# Tuning a nanobody against a head-tail connector protein

The target, a head-tail connector protein from Latilactobacillus: MADERIAEILETVKMNLRIDWKDDDGLIKHKIKRSFKYFETITGATLDFDDDSAELELLLERVRYDWNNALDDFEVNFKREIFALIMTKAVEAEPNGED

The starting binder, a nanobody of 118 residues: EVQLVESGGGLVQPGGSLRLSCTASGMTGRLRAMGWYRQAPGNQRELAATIFSGGTILYADSVKGRFTISRDKNTVYLQMNSLKPEDTAVYYCHLVTEDDNGDFTGYWGQGTQVTVSS

In silico complex, binder last:
């Protein structure tokens, strides 16, 4: 994920959390990066996190849960959305032995 | 090094049952999620079931009510009942770990064949 994109997501996160100070920018960026890795790992896919994408919306929610020390509740509350993401971002398959 | 050992696959008639197991060893972090994906010939690999360390469980709609996932420490089980020919696939164990820095790593088993046929 490019640093420019992380900075854009950071500003969206801060707006959503009503954070207007900069002292926590490093911490929030770390939480953003953790959530990028989380979603790519559980889906087994490379994700773009484009504007208006399902993965971006879920990332923003996960960062909000992380910020509020509520991460243990994220999977239970977004179970259906996580499932939908996994099914939409099917893992790349090489089962055919095309060689 | 992390290793996933899968067992329990095989050939079964429609309506039959199988129980898959997968044991993880050599982990250098905490287990975050563990479960099963499946892949039929010509298809993409898809989720069958996964269980998160906090107890949240996901099932594909196509297996709900017929498959039950459970976990005991580093071993995950998939009880597959009322098997149908469309359940025929290679089933892959999937492990997600998280280290103390919050870095996630995914691991895949080698796969076990499940064949449902007359």

The site is largely helical, mixing charged target residues (R34, K37, R62, E75, K79) with aromatic and aliphatic ones (Y38, I42, F83, I86). The nanobody meets it with its CDR loops and part of its framework. Numbering runs sequentially along each chain, not by an antibody scheme.

Nothing here is measured: structures are predicted, and each binding outcome reflects a computed assessment of the interface. Every design mutates the best one so far, the current lead.

## 1. F to L at position 104

The binder's F104, in CDR3, rests against target K37, Y38 and T41. The predicted effect of leucine on binding, judged against the starting design, is a reduction. No reliable pose emerges, perhaps because leucine cannot cover this patch as a flat ring does. F104 stays.

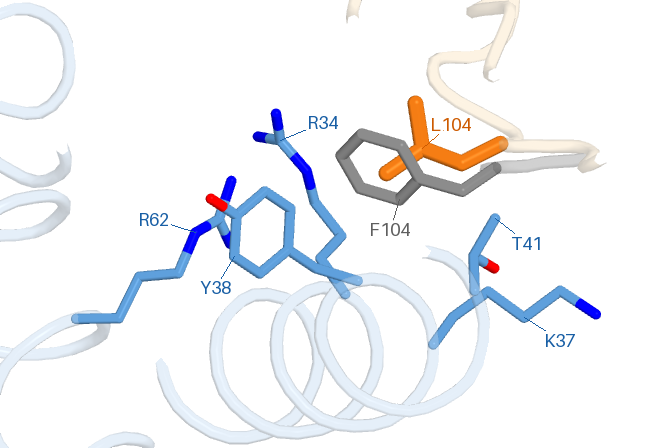
F to L at position 104, overlaid on the earlier pose, with the old side chain gray, the new one orange, and target R34, K37, Y38, T41 and R62 blue. The close-ups each come from a single predicted structure, whose polar contacts are dashed; a bond that most other predictions lack is treated as absent in the text.

## 2. R to V at position 32

In CDR1, R32 sits near the target's R62, pairing two positive charges. The valine variant's predicted affinity rises far above the starting design's. V32 only grazes target Y38, so the gain probably comes from removing repulsion. This becomes the current lead.

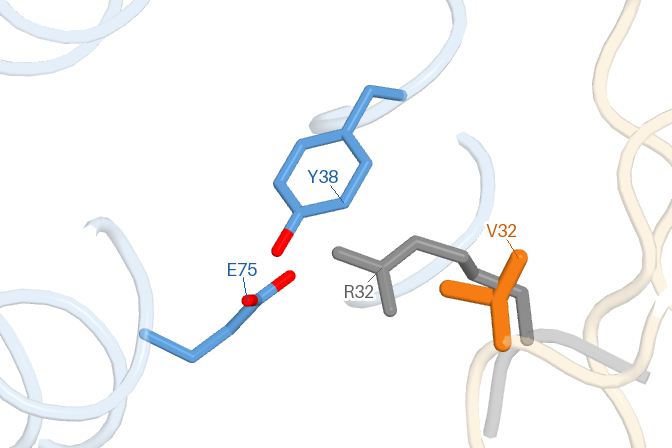
R to V at position 32, with target Y38 and E75.

## 3. G to F at position 106

G106, in CDR3, just brushes target T41. In terms of predicted binding, phenylalanine makes the binder far inferior to the current lead. The complex no longer has a convincing pose. There may be no room for a ring, or the loop may need glycine's flexibility, and G106 remains.

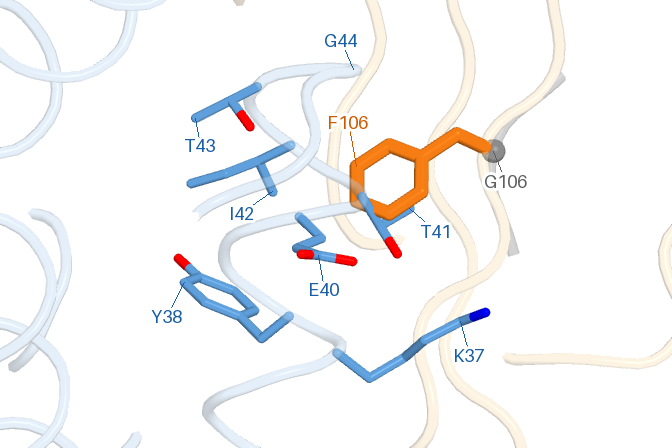
G to F at position 106, overlaid on the earlier pose, with target K37, Y38 and E40 through G44.

## 4. N to D at position 101

N101, also in CDR3, makes only glancing contact with target H30. The computed effect of aspartate on binding is about neutral. D101 touches H30 just as lightly, suggesting that the added charge finds no useful partner. The current lead is unchanged.

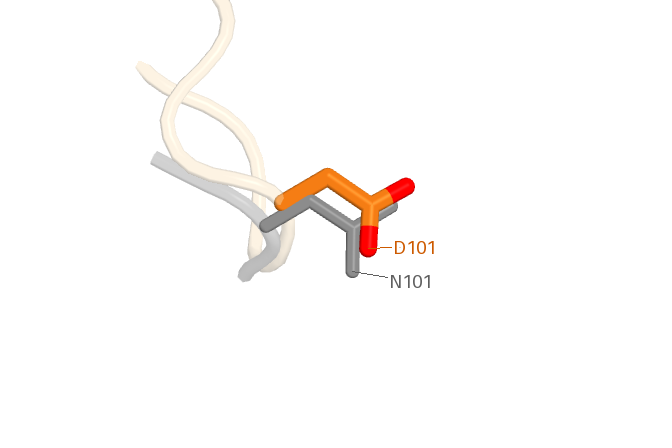
N to D at position 101, with no target residue near enough to draw.

## 5. Y to W at position 59, F to L at position 104

CDR2's Y59 skims target F83, while F104 lies against target K37, Y38 and T41. The double variant's expected affinity sinks far below the current lead's, and its placement is uncertain. Leucine at 104 already fared poorly alone, so tryptophan's share is unclear. Neither mutation is kept.

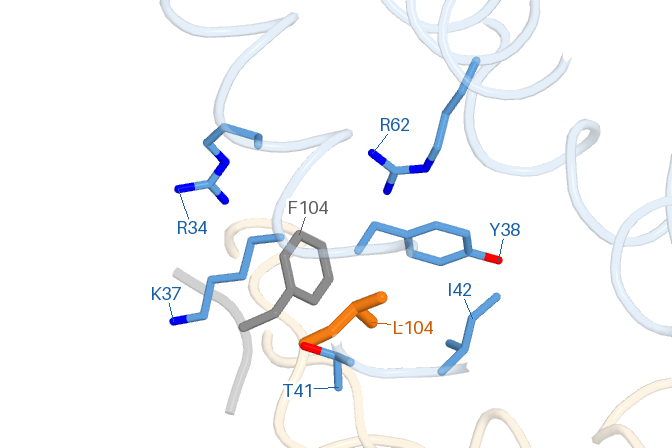
The F to L mutation at position 104, with target R34, K37, Y38, T41, I42 and R62.

## 6. L to W at position 58, F to Y at position 104

L58, in CDR2, leans on target K79 and F83, and F104 covers target K37, Y38 and T41. For modelled binding, this pair leaves the binder far inferior to the current lead. No dependable pose results. Tryptophan's bulk or tyrosine's hydroxyl could disturb a close fit, but the two cannot be separated here. Both are discarded.

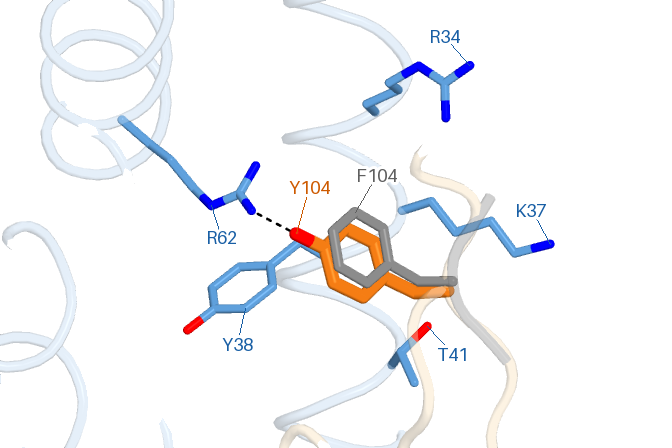
F to Y at position 104, with target R34, K37, Y38, T41 and R62.

## 7. L to T at position 58

Here L58 changes alone, at its contact with target K79 and F83. The predicted effect of threonine on binding is a large reduction, with no well-defined pose. Short and partly polar, threonine is probably a poor partner for an aromatic ring and the hydrocarbon stem of a lysine. L58 stays.

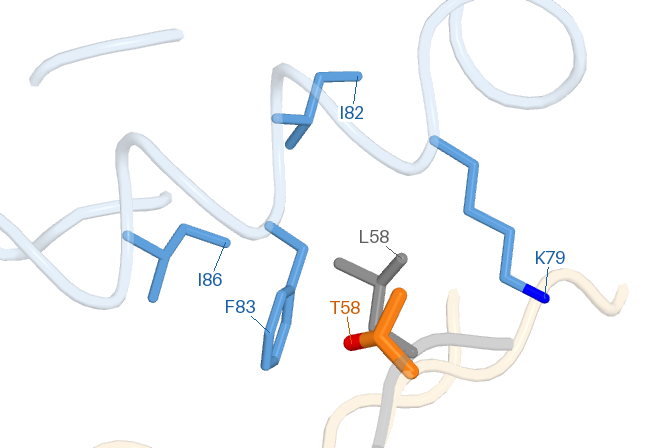
L to T at position 58, with target K79, I82, F83 and I86.

## 8. F to W at position 52

The ring of F52, in CDR2, lies against target E75. The tryptophan variant's computed affinity falls below the current lead's. W52 keeps E75 and reaches target I82, but the binder's T56 loses target E75 and its V96 loses target I42. The larger ring seems to unsettle other contacts, and it is not retained.

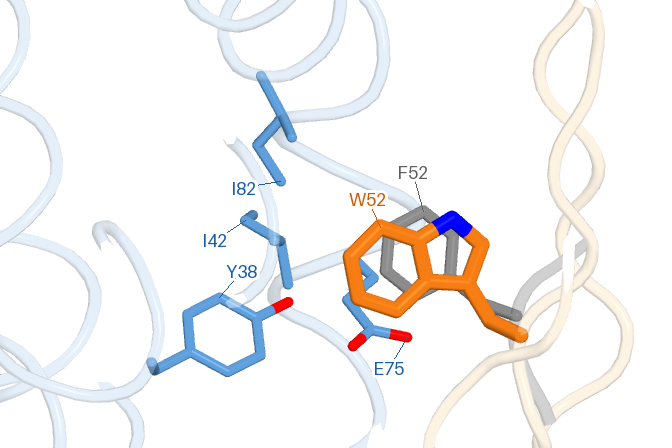
F to W at position 52, with target Y38, I42, E75 and I82.

## 9. R to S at position 30

The binder's R30, in CDR1, has no consistent contact with the target. In predicted binding, serine puts the binder roughly on par with the current lead. S30 makes no lasting contact either. Compared with design 2, this suggests that removing an arginine helps only where its charge causes trouble. R30 remains.

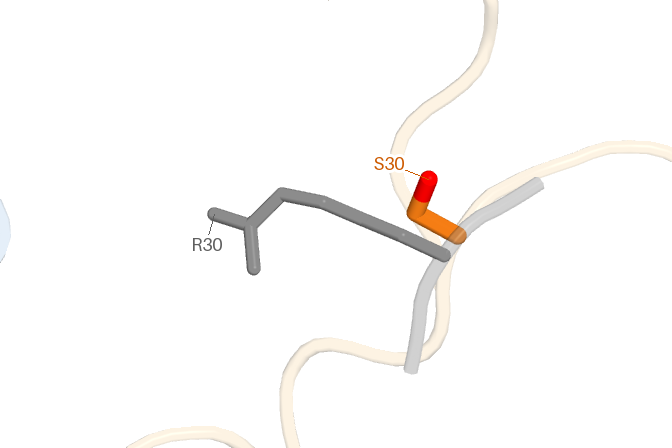
R to S at position 30, with no target residue within drawing range.

## 10. F to V at position 52

Valine replaces the ring that meets target E75. Its modelled effect on binding is a large reduction, and the binder cannot be placed with confidence. Valine probably leaves a gap. With tryptophan also unfavorable, this position appears to need a particular size and shape, so F52 is kept.

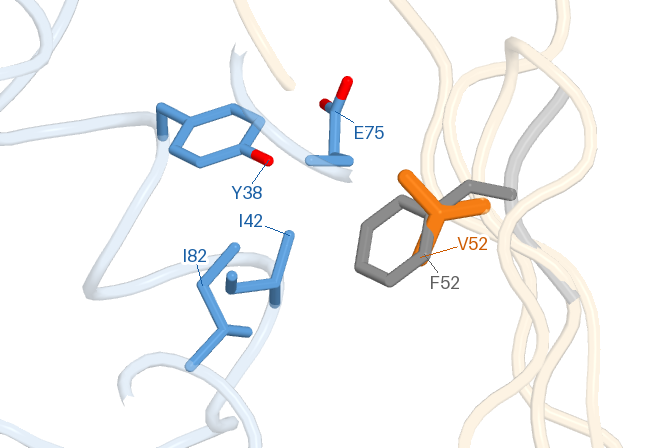
F to V at position 52, overlaid on the earlier pose, with target Y38, I42, E75 and I82.

## 11. V to I at position 32, L to I at position 58

V32 grazes target Y38, and L58 contacts target K79 and F83. This variant's predicted affinity drops below the current lead's. I32 still only grazes Y38, while I58 keeps its partners and adds target I82. These contacts do not explain the decline, and neither mutation is carried forward.

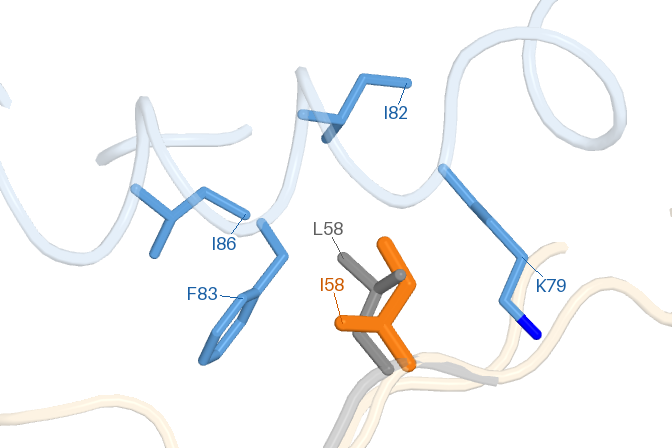
L to I at position 58, with target K79, I82, F83 and I86.

## 12. A to L at position 33, L to M at position 58

A33, in CDR1, makes no regular target contact, while L58 sits against target K79 and F83. In terms of expected binding, the pair makes the binder superior to the current lead. L33 now reaches target I42, and M58 spans target K79, I82 and F83, although framework Y37 loses its contact with target I86.

Leucine may fill empty nonpolar space, and flexible methionine may follow the surface well. Neither can be credited alone, and design 11 shows that reaching I82 guarantees nothing. Both mutations join the current lead.

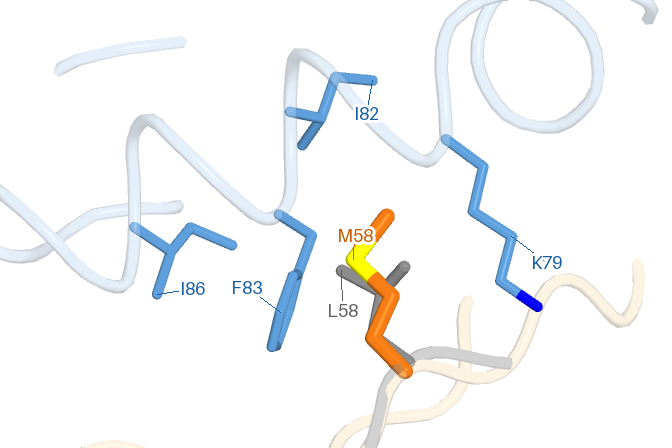
L to M at position 58, with target K79, I82, F83 and I86.

## 13. F to Y at position 52

Tyrosine adds a hydroxyl to the ring lying against target E75. The computed effect on binding is a large reduction. Y52 keeps E75 and hydrogen-bonds to target Y38, but, as with tryptophan, the binder's T56 and V96 lose target E75 and I42 respectively. The new bond apparently cannot pay for a disturbed fit, and F52 stays.

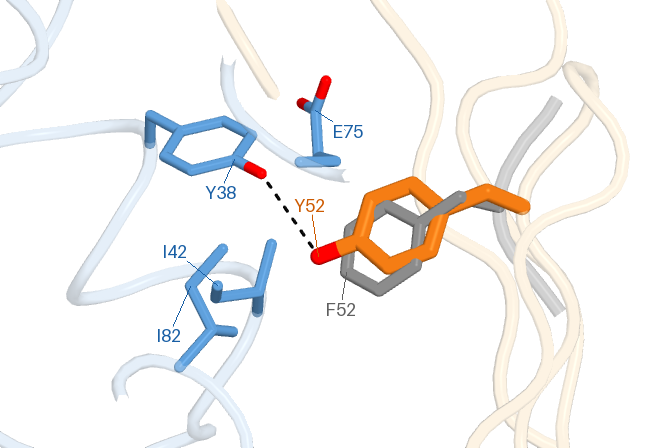
F to Y at position 52, with target Y38, I42, E75 and I82.

## 14. G to A at position 102, F to R at position 104

In CDR3, G102 brushes target R34, and F104 covers target K37, Y38 and T41. The variant's modelled affinity sinks far below the current lead's. The pose shifts, leaving A102 without a stable contact and R104 only skimming target E40 and T41.

The binder's V32 and T105 settle against target Y38 and G44 respectively, and its D99 forms a backbone hydrogen bond with target K37, but framework L47 loses target I86. Trading a ring for a positive charge near K37 is a plausible cause, though alanine may contribute. Both mutations are dropped.

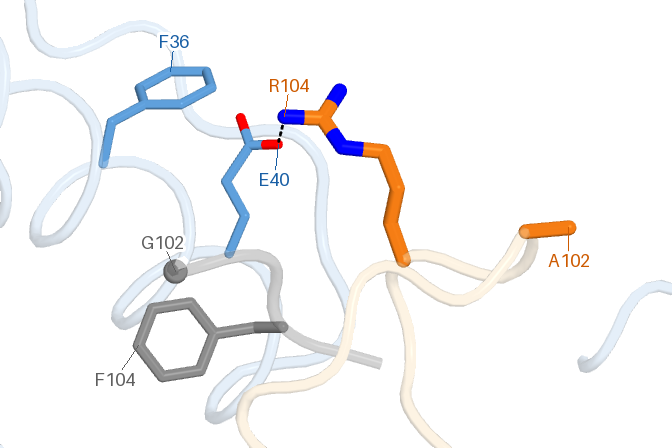
F to R at position 104 and G to A at position 102, with the old binder overlaid on the new pose and target F36 and E40 drawn.

## 15. I to Y at position 57

I57, in CDR2, makes a backbone hydrogen bond with target K79. For predicted binding, tyrosine leaves the binder inferior to the current lead. The bond survives and framework R45 gains contact with target P95, so the contacts offer no clear reason for the decline. I57 is retained.

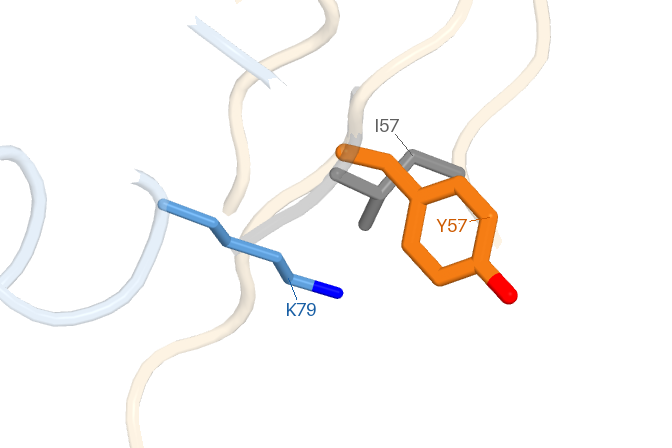
I to Y at position 57, with target K79.

## 16. T to V at position 56

T56, in CDR2, nestles against target E75 and K79. The predicted effect of valine on binding is an improvement. V56 holds both contacts and adds target V76. Valine has threonine's shape with a methyl replacing the hydroxyl, which probably suits V76 and the hydrocarbon portions of its charged neighbors. The mutation is kept.

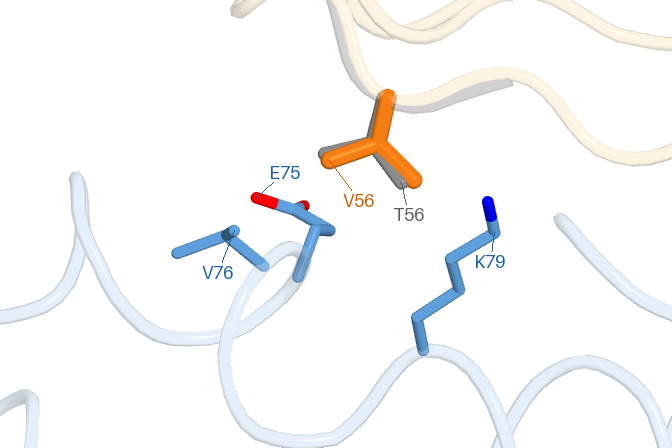
T to V at position 56, with target E75, V76 and K79.

## What this target wants from a binder

The best design overall is design 16: EVQLVESGGGLVQPGGSLRLSCTASGMTGRLVLMGWYRQAPGNQRELAATIFSGGVIMYADSVKGRFTISRDKNTVYLQMNSLKPEDTAVYYCHLVTEDDNGDFTGYWGQGTQVTVSS

It carries R to V at position 32, A to L at position 33, T to V at position 56 and L to M at position 58. Its interface is modelled with confidence, and its predicted binding is far better than the starting design's.

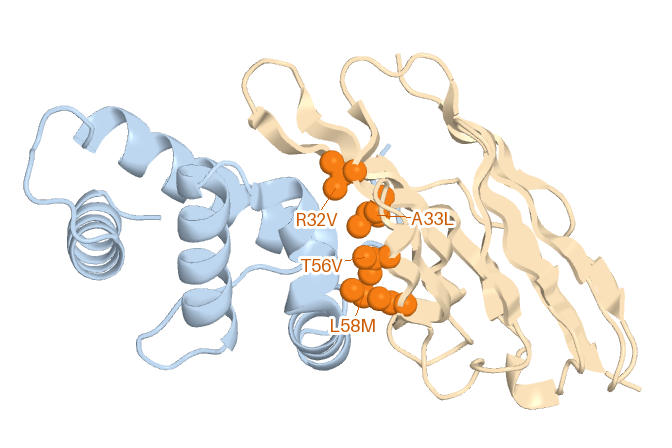
The whole final complex, with the target pale blue, the binder pale orange and the mutated side chains as orange spheres.

The predictions favor closely fitted nonpolar side chains, even beside charged target residues. In CDR3, they favor phenylalanine at 104 over target K37, Y38 and T41, with glycine at 106. The binder's V96 meets target T41 and I42, and N101 makes a backbone hydrogen bond with target R34.

In CDR2, they favor phenylalanine at 52 against target E75, valine at 56 against E75, V76 and K79, and isoleucine at 57, which keeps its backbone bond with K79. Methionine at 58, against target K79, I82 and F83, is favored together with CDR1 leucine at 33, against target I42. Position 32 does best small and uncharged, and framework L47 covers target F83, I86 and M87.

The predictions argue against positive charge near target R62, a bulky residue at binder position 106, a short polar one at 58, and giving up phenylalanine at 52 or 104. They also discourage chasing a new contact or hydrogen bond at the expense of the surrounding fit.